The target, a YlxR family protein from Aeromicrobium: MAQPLRQTGRLGEVVRTCIGCRQRSDKADLVRVVAVQGSTATVVTPDPHGTLPGRGAHLHPTVRCLDLATRRKAFGRALRVEGPLDLDAVAGAVTDREPQHDHEERNSAP

The starting nanobody: QWQLVESGGGLVQAGGSLRLSCTASGFTFSILPTGWYRQTAGNEREWVAAITRKGSTIYADSVKGRFTISRDNAKNTVYLQMNSLKPEDTAVYYCAAGFRSPRIRSGNARYWGQGTPVTVSS

Structure prediction before any mutation:
């Protein structure tokens, strides 16, 4: 591991890199995920309490960063797993945490 | 930064057909479950159809056999083909994305379009 360049956030917490946009962020602003082997695919599993064993990866809970991570195949690389991935759980976690997007400029309503 | 835009609505005679389109910008549609809802004046929004991230489709009983949802990933577009239209299909149709499984049937989608009106005349 390189020297930990801990940059404290609002609560003095650890900084992590989002695997989608590659930006550093306070850990509290990210979703940790781990790989859990399922029957037909490896399940990319949200770990909101940090309690699941194994290698973790971190992601901003936004549709932009989910899209970037998916297109860049970042989940498999970051979690060190091969084969098909099931992203349903992480997509749900992103949806639950992303800020509201009912901005008038984002909605094309008349 | 993201946007969902519906099109293809209009006036059609009962028994006719329409195809609605919903194009996303700012993200790739296939990363989220997506679907169609509809709303008549004075009523709650009603779920119509959904397509999962993996491409599986499900339909409300009232449209099963008449409506088909599909996705074209190259165009980042989801479609609703509506056949054998009835006057009770008259509504504003909304494209939506970001449901939790198994909650595809709820009105709790995170991302919504503006809607496209459909009128089916007798």
């Amino acid at each position: 591991m390189a020297q930990p360049l801990r940059q404290t956030g609002r609560l003095g917490e650890v900084v992590r890199t989002c695997i989608g946009c590659r930006q550093r962020s306070d850990k509290a602003d990210l979703v940790r995920v781990v790989a859990v082997q399922g029957s037909t695919a490896t399940v990319v599993t949200p770990d909101p309490h940090g309690t699941l064993p194994g290698r973790g990866a971190h992601l901003h809970p936004t549709v932009r960063c989910l899209d970037l991570a998916t297109r860049r195949k970042a989940f498999g690389r970051a979690l060190r797993v091969e084969g098909p991935l099931d992203l349903d759980a992480v997509a749900g976690a992103v949806t639950d945490r992303e800020p509201q997007h009912d901005h008038e400029e984002r909605n094309s309503a008349p | 930064q993201w946007q969902l835009v519906e099109s293809g609505g209009g006036l059609v005679q009962a028994g006719g057909s329409l195809r609605l389109s919903c194009t996303a910008s700012g993200f790739t549609f296939s990363i989220l479950p997506t679907g169609w809802y509809r709303q008549t004046a004075g009523n709650e929004r009603e779920w119509v159809a959904a397509i999962t991230r993996k491409g599986s489709t499900i339909y409300a009983d009232s449209v099963k056999g008449r409506f088909t949802i599909s996705r074209d990933n190259a165009k980042n577009t989801v479609y609703l083909q509506m056949n054998s239209l009835k006057p009770e299909d008259t509504a504003v149709y909304y494209c939506a994305a970001g449901f939790r499984s198994p909650r595809i049937r709820s009105g709790n989608a995170r991302y919504w379009g503006q809607g496209t009106p459909v009128t089916v005349s007798s």

The site spanned the target's Val63–Thr70 helical face, an acidic patch around Asp86 and Asp88, and the stretch from Thr95 onward. The nanobody's CDR1 lay on the helix, CDR2 met the acidic patch, and CDR3 reached Thr95 and Glu98. Numbering is sequential along each chain and follows no antibody scheme. All structures and binding changes were computed, and none was confirmed by measurement. Each round made one mutation in the template, the best design up to that point.

In the first round, the binder with Arg110→Leu was predicted to outbind the start. This CDR3 arginine had rested against target Thr95 and hydrogen-bonded to the backbone of Thr95 and Glu98. Leucine packed against both, suggesting that nonpolar contact suited this spot. The pose also shifted, with binder Lys54 gaining a salt bridge to target Asp88 and binder Tyr111 losing its hydrogen bond to Glu98. The variant became the template.

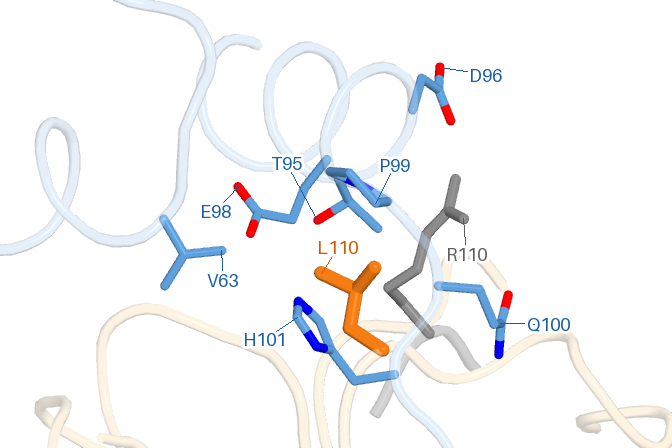
Arg110→Leu, with the old side chain gray, the new one orange, and target residues including Thr95 and Glu98 blue. Here and below, any dashes link polar atoms that lie close in one sampled model; the text goes by what most predictions agree on, which may be fewer bonds.

Pro102→Asn, also in CDR3, came out as a predicted improvement and was kept. Neither residue made steady contact with the target, but the binder resettled and its Arg100 gained a hydrogen bond to the backbone of target Asp96. Removing proline's constraint may have let the loop adjust.

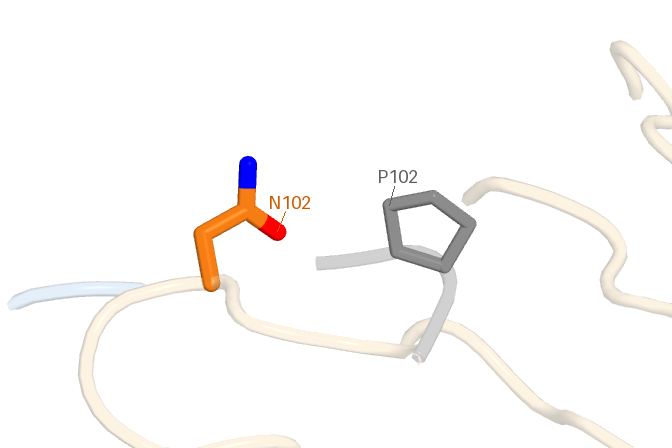
Pro102→Asn, with the old binder laid onto the new pose and no target residue close enough to draw.

Once Phe99→Asn was made, the modelled grip was looser than the template's. Both side chains at this CDR3 position only grazed target Thr95, and binder Trp2 even gained a hydrogen bond to target His101, so the contacts did not explain the loss.

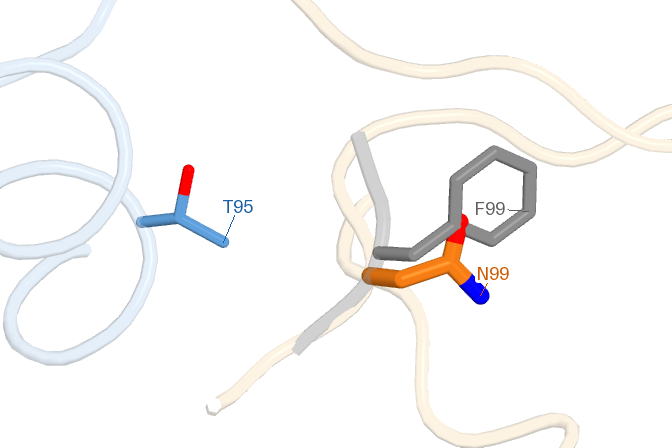
Phe99→Asn beside target Thr95.

With Thr34→Ser, the binder was expected to bind more tightly, and the mutation was carried forward. This CDR1 position had no lasting target contact before or after. The pose moved, and binder Phe27 recovered the packing on target Val63 seen in the start, so losing the methyl group probably helped indirectly.

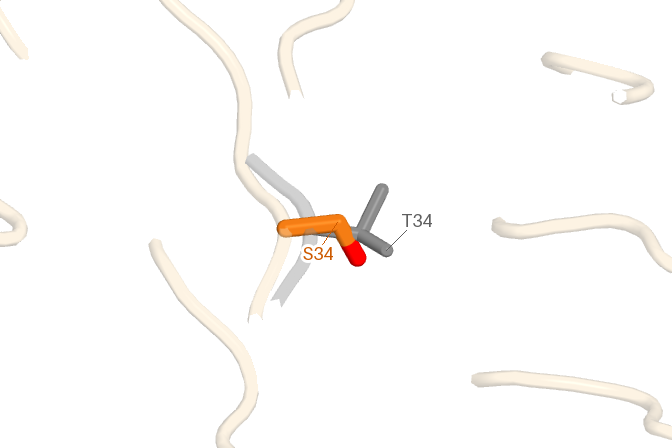
Thr34→Ser, with no target residue near enough to be shown.

The Ile31→Phe complex was predicted to be far weaker than the template's. The CDR1 isoleucine had nestled against Leu66, Asp67 and Thr70 on the target helix, whereas the variant could not be placed reliably. The ring may have been too large for that surface.

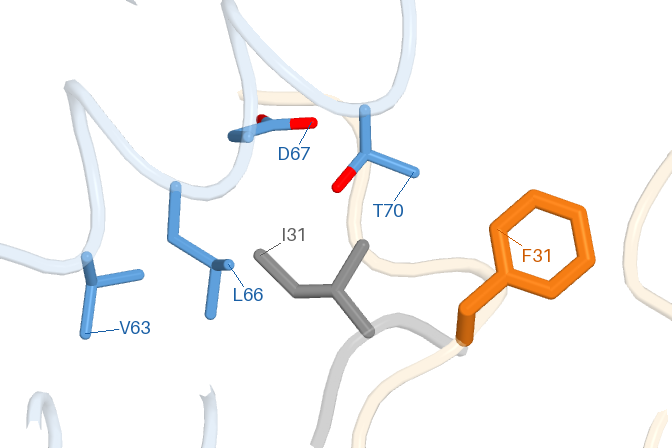
Ile31→Phe laid onto the earlier pose, with target Val63, Leu66, Asp67 and Thr70.

Against the template, Phe27→Asn was computed to be much weaker. The CDR1 ring had covered target Val63, but asparagine lay against Asp67 instead, and binder Ile31 lost touch with target Thr70. A small amide was presumably poor cover for a hydrophobic valine.

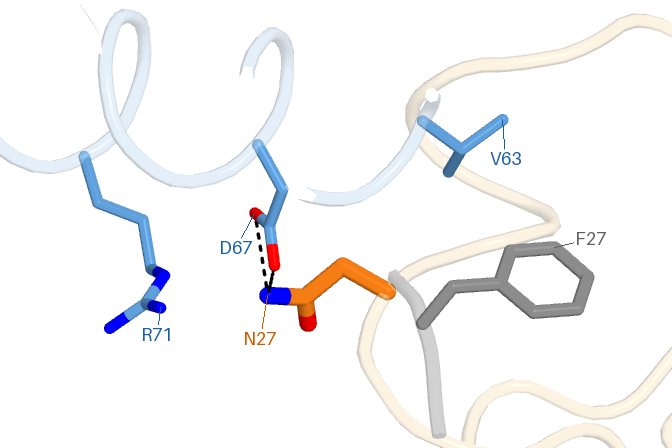
Phe27→Asn near target Val63, Asp67 and Arg71.

The binder with Ile31→Leu underperformed the template in the prediction. Leucine kept the contacts with target Asp67 and Thr70 but lost Leu66. New packing of binder Arg53 on target Asp88 and a backbone hydrogen bond from binder Ala109 to target Gln100 did not compensate. Since the two side chains are isomers, shape seemed to matter beyond hydrophobicity.

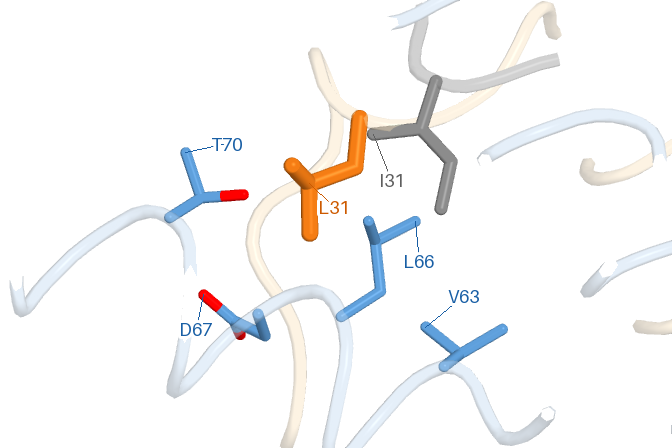
Ile31→Leu against target Leu66, Asp67 and Thr70.

Leu110→Ala amounted to a predicted setback. The packing on target Thr95 and Glu98 disappeared, and in a shifted pose the backbones of binder Ala110 and Trp112 hydrogen-bonded to that of target His101. Binder Tyr111 and Trp112 also settled against target His101 and Gln100, respectively. These gains apparently could not replace leucine's nonpolar surface.

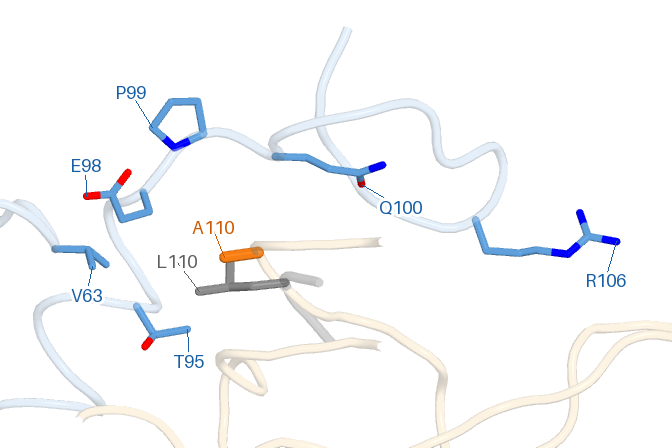
Leu110→Ala with target Thr95, Glu98 and Gln100.

With Phe99→Thr in place, the modelled binder held the target far more loosely than the template did. The glancing contact with target Thr95 was lost and the pose changed. That seemed too little contact to account for the drop, and since asparagine had also fared worse, the ring may have been supporting the conformation of CDR3.

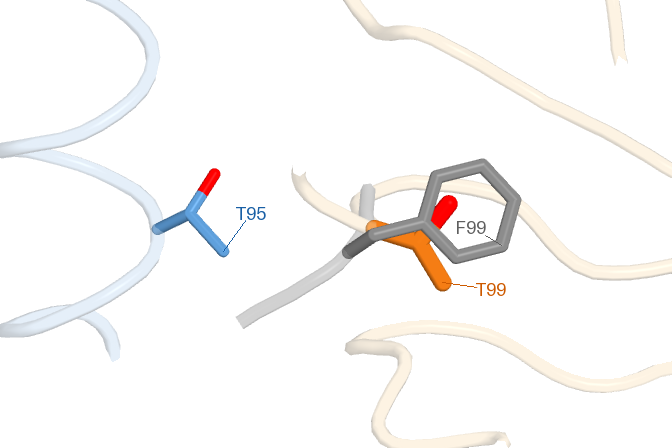
Phe99→Thr next to target Thr95.

With Arg53→Val, binding was expected to be about as tight, and the template stayed unchanged. The CDR2 arginine had leaned on target Leu87 and formed a salt bridge with Asp88. In a shifted pose, valine packed against both, and the backbones of binder residues 53 and 54 hydrogen-bonded to Asp88. This plausibly offset the loss of the Arg53 and Lys54 salt bridges to Asp88 and of binder Arg100's bond to target Asp96.

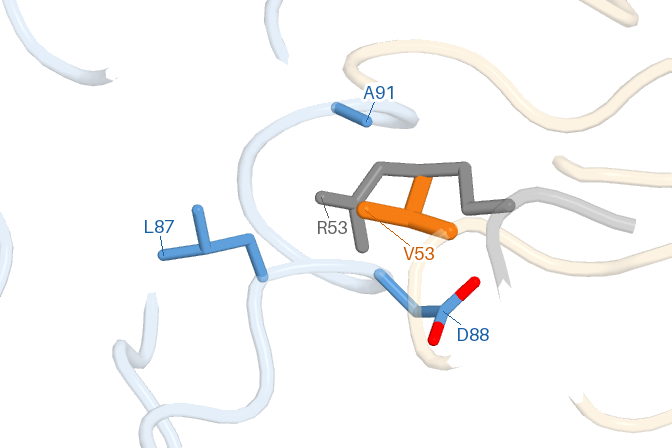
Arg53→Val with target Leu87, Asp88 and Ala91.

The complex carrying Arg53→Leu was predicted to be less tight than the template's. Leucine still touched target Leu87 but gave up the Asp88 salt bridge without gaining the backbone bonds seen with valine. The charge seemed dispensable only when something else engaged Asp88 in its place.

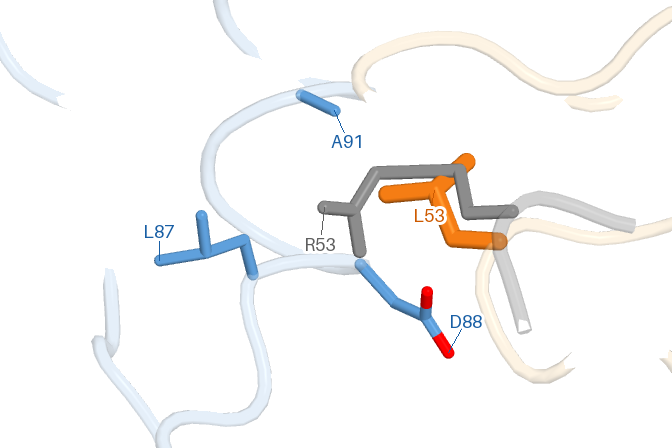
Arg53→Leu beside target Leu87, Asp88 and Ala91.

Compared with the template, Leu110→Ile was computed to be roughly equivalent, and leucine was retained. Isoleucine lay against the same target residues, Thr95 and Glu98, suggesting that this spot accepted either branching pattern at the same nonpolar bulk.

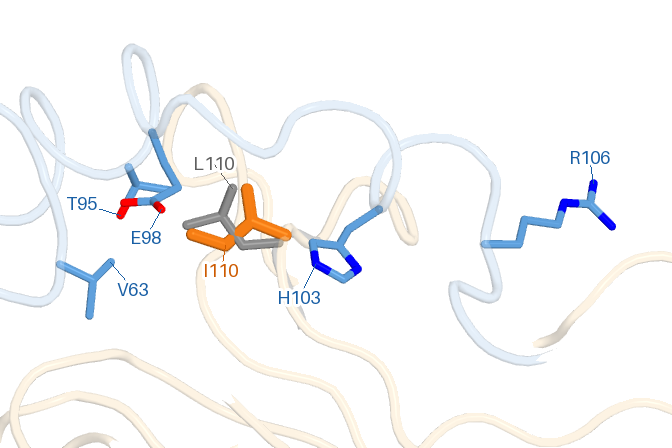
Leu110→Ile near target Val63, Thr95 and Glu98.

The binder with Leu32→Phe fell far short of the template in predicted binding. The CDR1 leucine had contacted target Val63, while phenylalanine reached Leu66 and Ala91 as well. The pose moved, so the larger ring may have gained those neighbours by levering the binder out of a better fit.

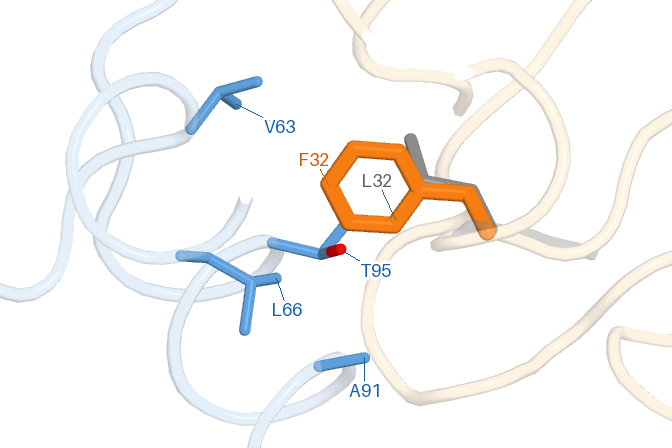
Leu32→Phe among target Val63, Leu66, Ala91 and Thr95.

Leu110→Thr was a large predicted setback. Threonine traded the packing on target Thr95 and Glu98 for a hydrogen bond to the Thr95 backbone. As the pose shifted, binder Trp2 met target His101, binder Ile31 met target Val63, and the backbone of binder Ala109 bonded to target Gln100. As with alanine, hydrogen bonding seemed a poor substitute for a larger aliphatic side chain.

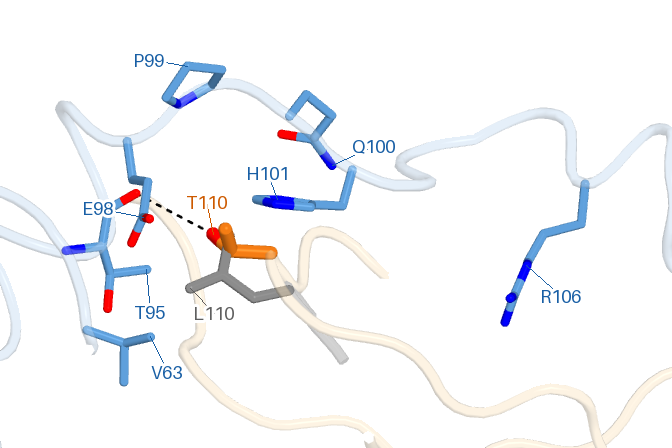
Leu110→Thr with target Thr95, Glu98, Gln100 and His101.

After Ile31→Pro, the modelled grip was far looser than the template's. Where isoleucine had fitted against target Leu66, Asp67 and Thr70, the proline variant gave no trustworthy pose to inspect. Proline restricts the backbone and lacks an amide hydrogen, so it may have distorted CDR1.

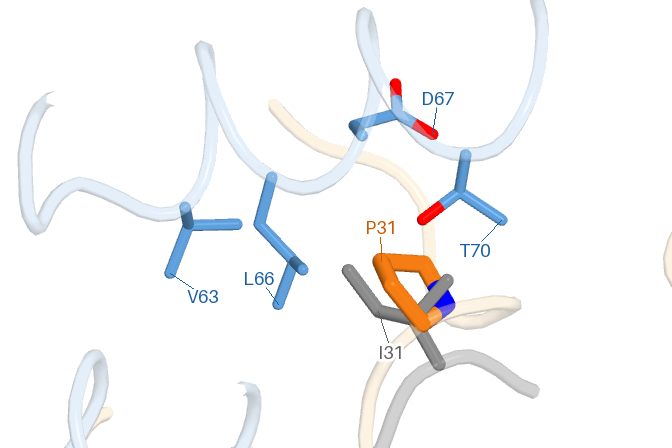
Ile31→Pro laid onto the earlier pose, beside target Leu66, Asp67 and Thr70.

With Arg100→Thr, the binder was expected to bind less tightly. The CDR3 arginine had hydrogen-bonded to the backbone of target Thr95 and Asp96, whereas threonine merely brushed those residues and target Gln100. It was probably too short to reach the same backbone groups.

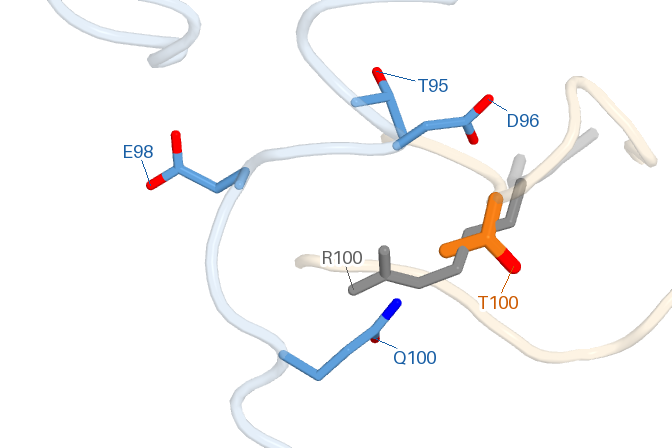
Binder Arg100→Thr near target Thr95, Asp96 and Gln100.

The best design overall combined Arg110→Leu, Pro102→Asn and Thr34→Ser. It was predicted to bind far better than the start, with a confidently modelled interface.

Its sequence: QWQLVESGGGLVQAGGSLRLSCTASGFTFSILPSGWYRQTAGNEREWVAAITRKGSTIYADSVKGRFTISRDNAKNTVYLQMNSLKPEDTAVYYCAAGFRSNRIRSGNALYWGQGTPVTVSS

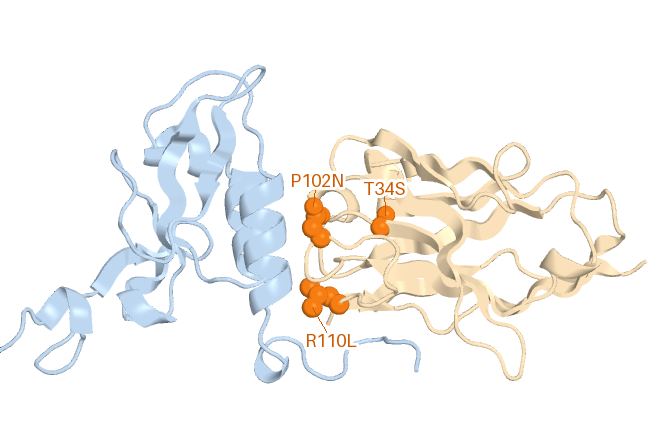
The final complex, with the target pale blue, the binder pale orange, and side chains that differ from the start as orange spheres.

Against the target's Val63–Thr70 helix, the predictions favored a closely fitted hydrophobic CDR1: Phe27 and Leu32 on Val63, and β-branched Ile31 across Leu66, Asp67 and Thr70. Binder Thr28 added hydrogen bonds to Asp67 but was never varied. At the acidic patch they favored binder Arg53 alongside Lys54, though valine at 53 did about as well, with backbone bonds to target Asp88. Along target Thr95–Glu98 they favored leucine or isoleucine at binder position 110 and a long hydrogen-bond donor, arginine, at 100. Binder Ser34, Phe99 and Asn102 were preferred despite little or no direct contact. The substitutions to avoid, by these predictions, were phenylalanine at 31 or 32, proline at 31, leucine at 31 or 53, and small or polar replacements at 27, 99 and 110.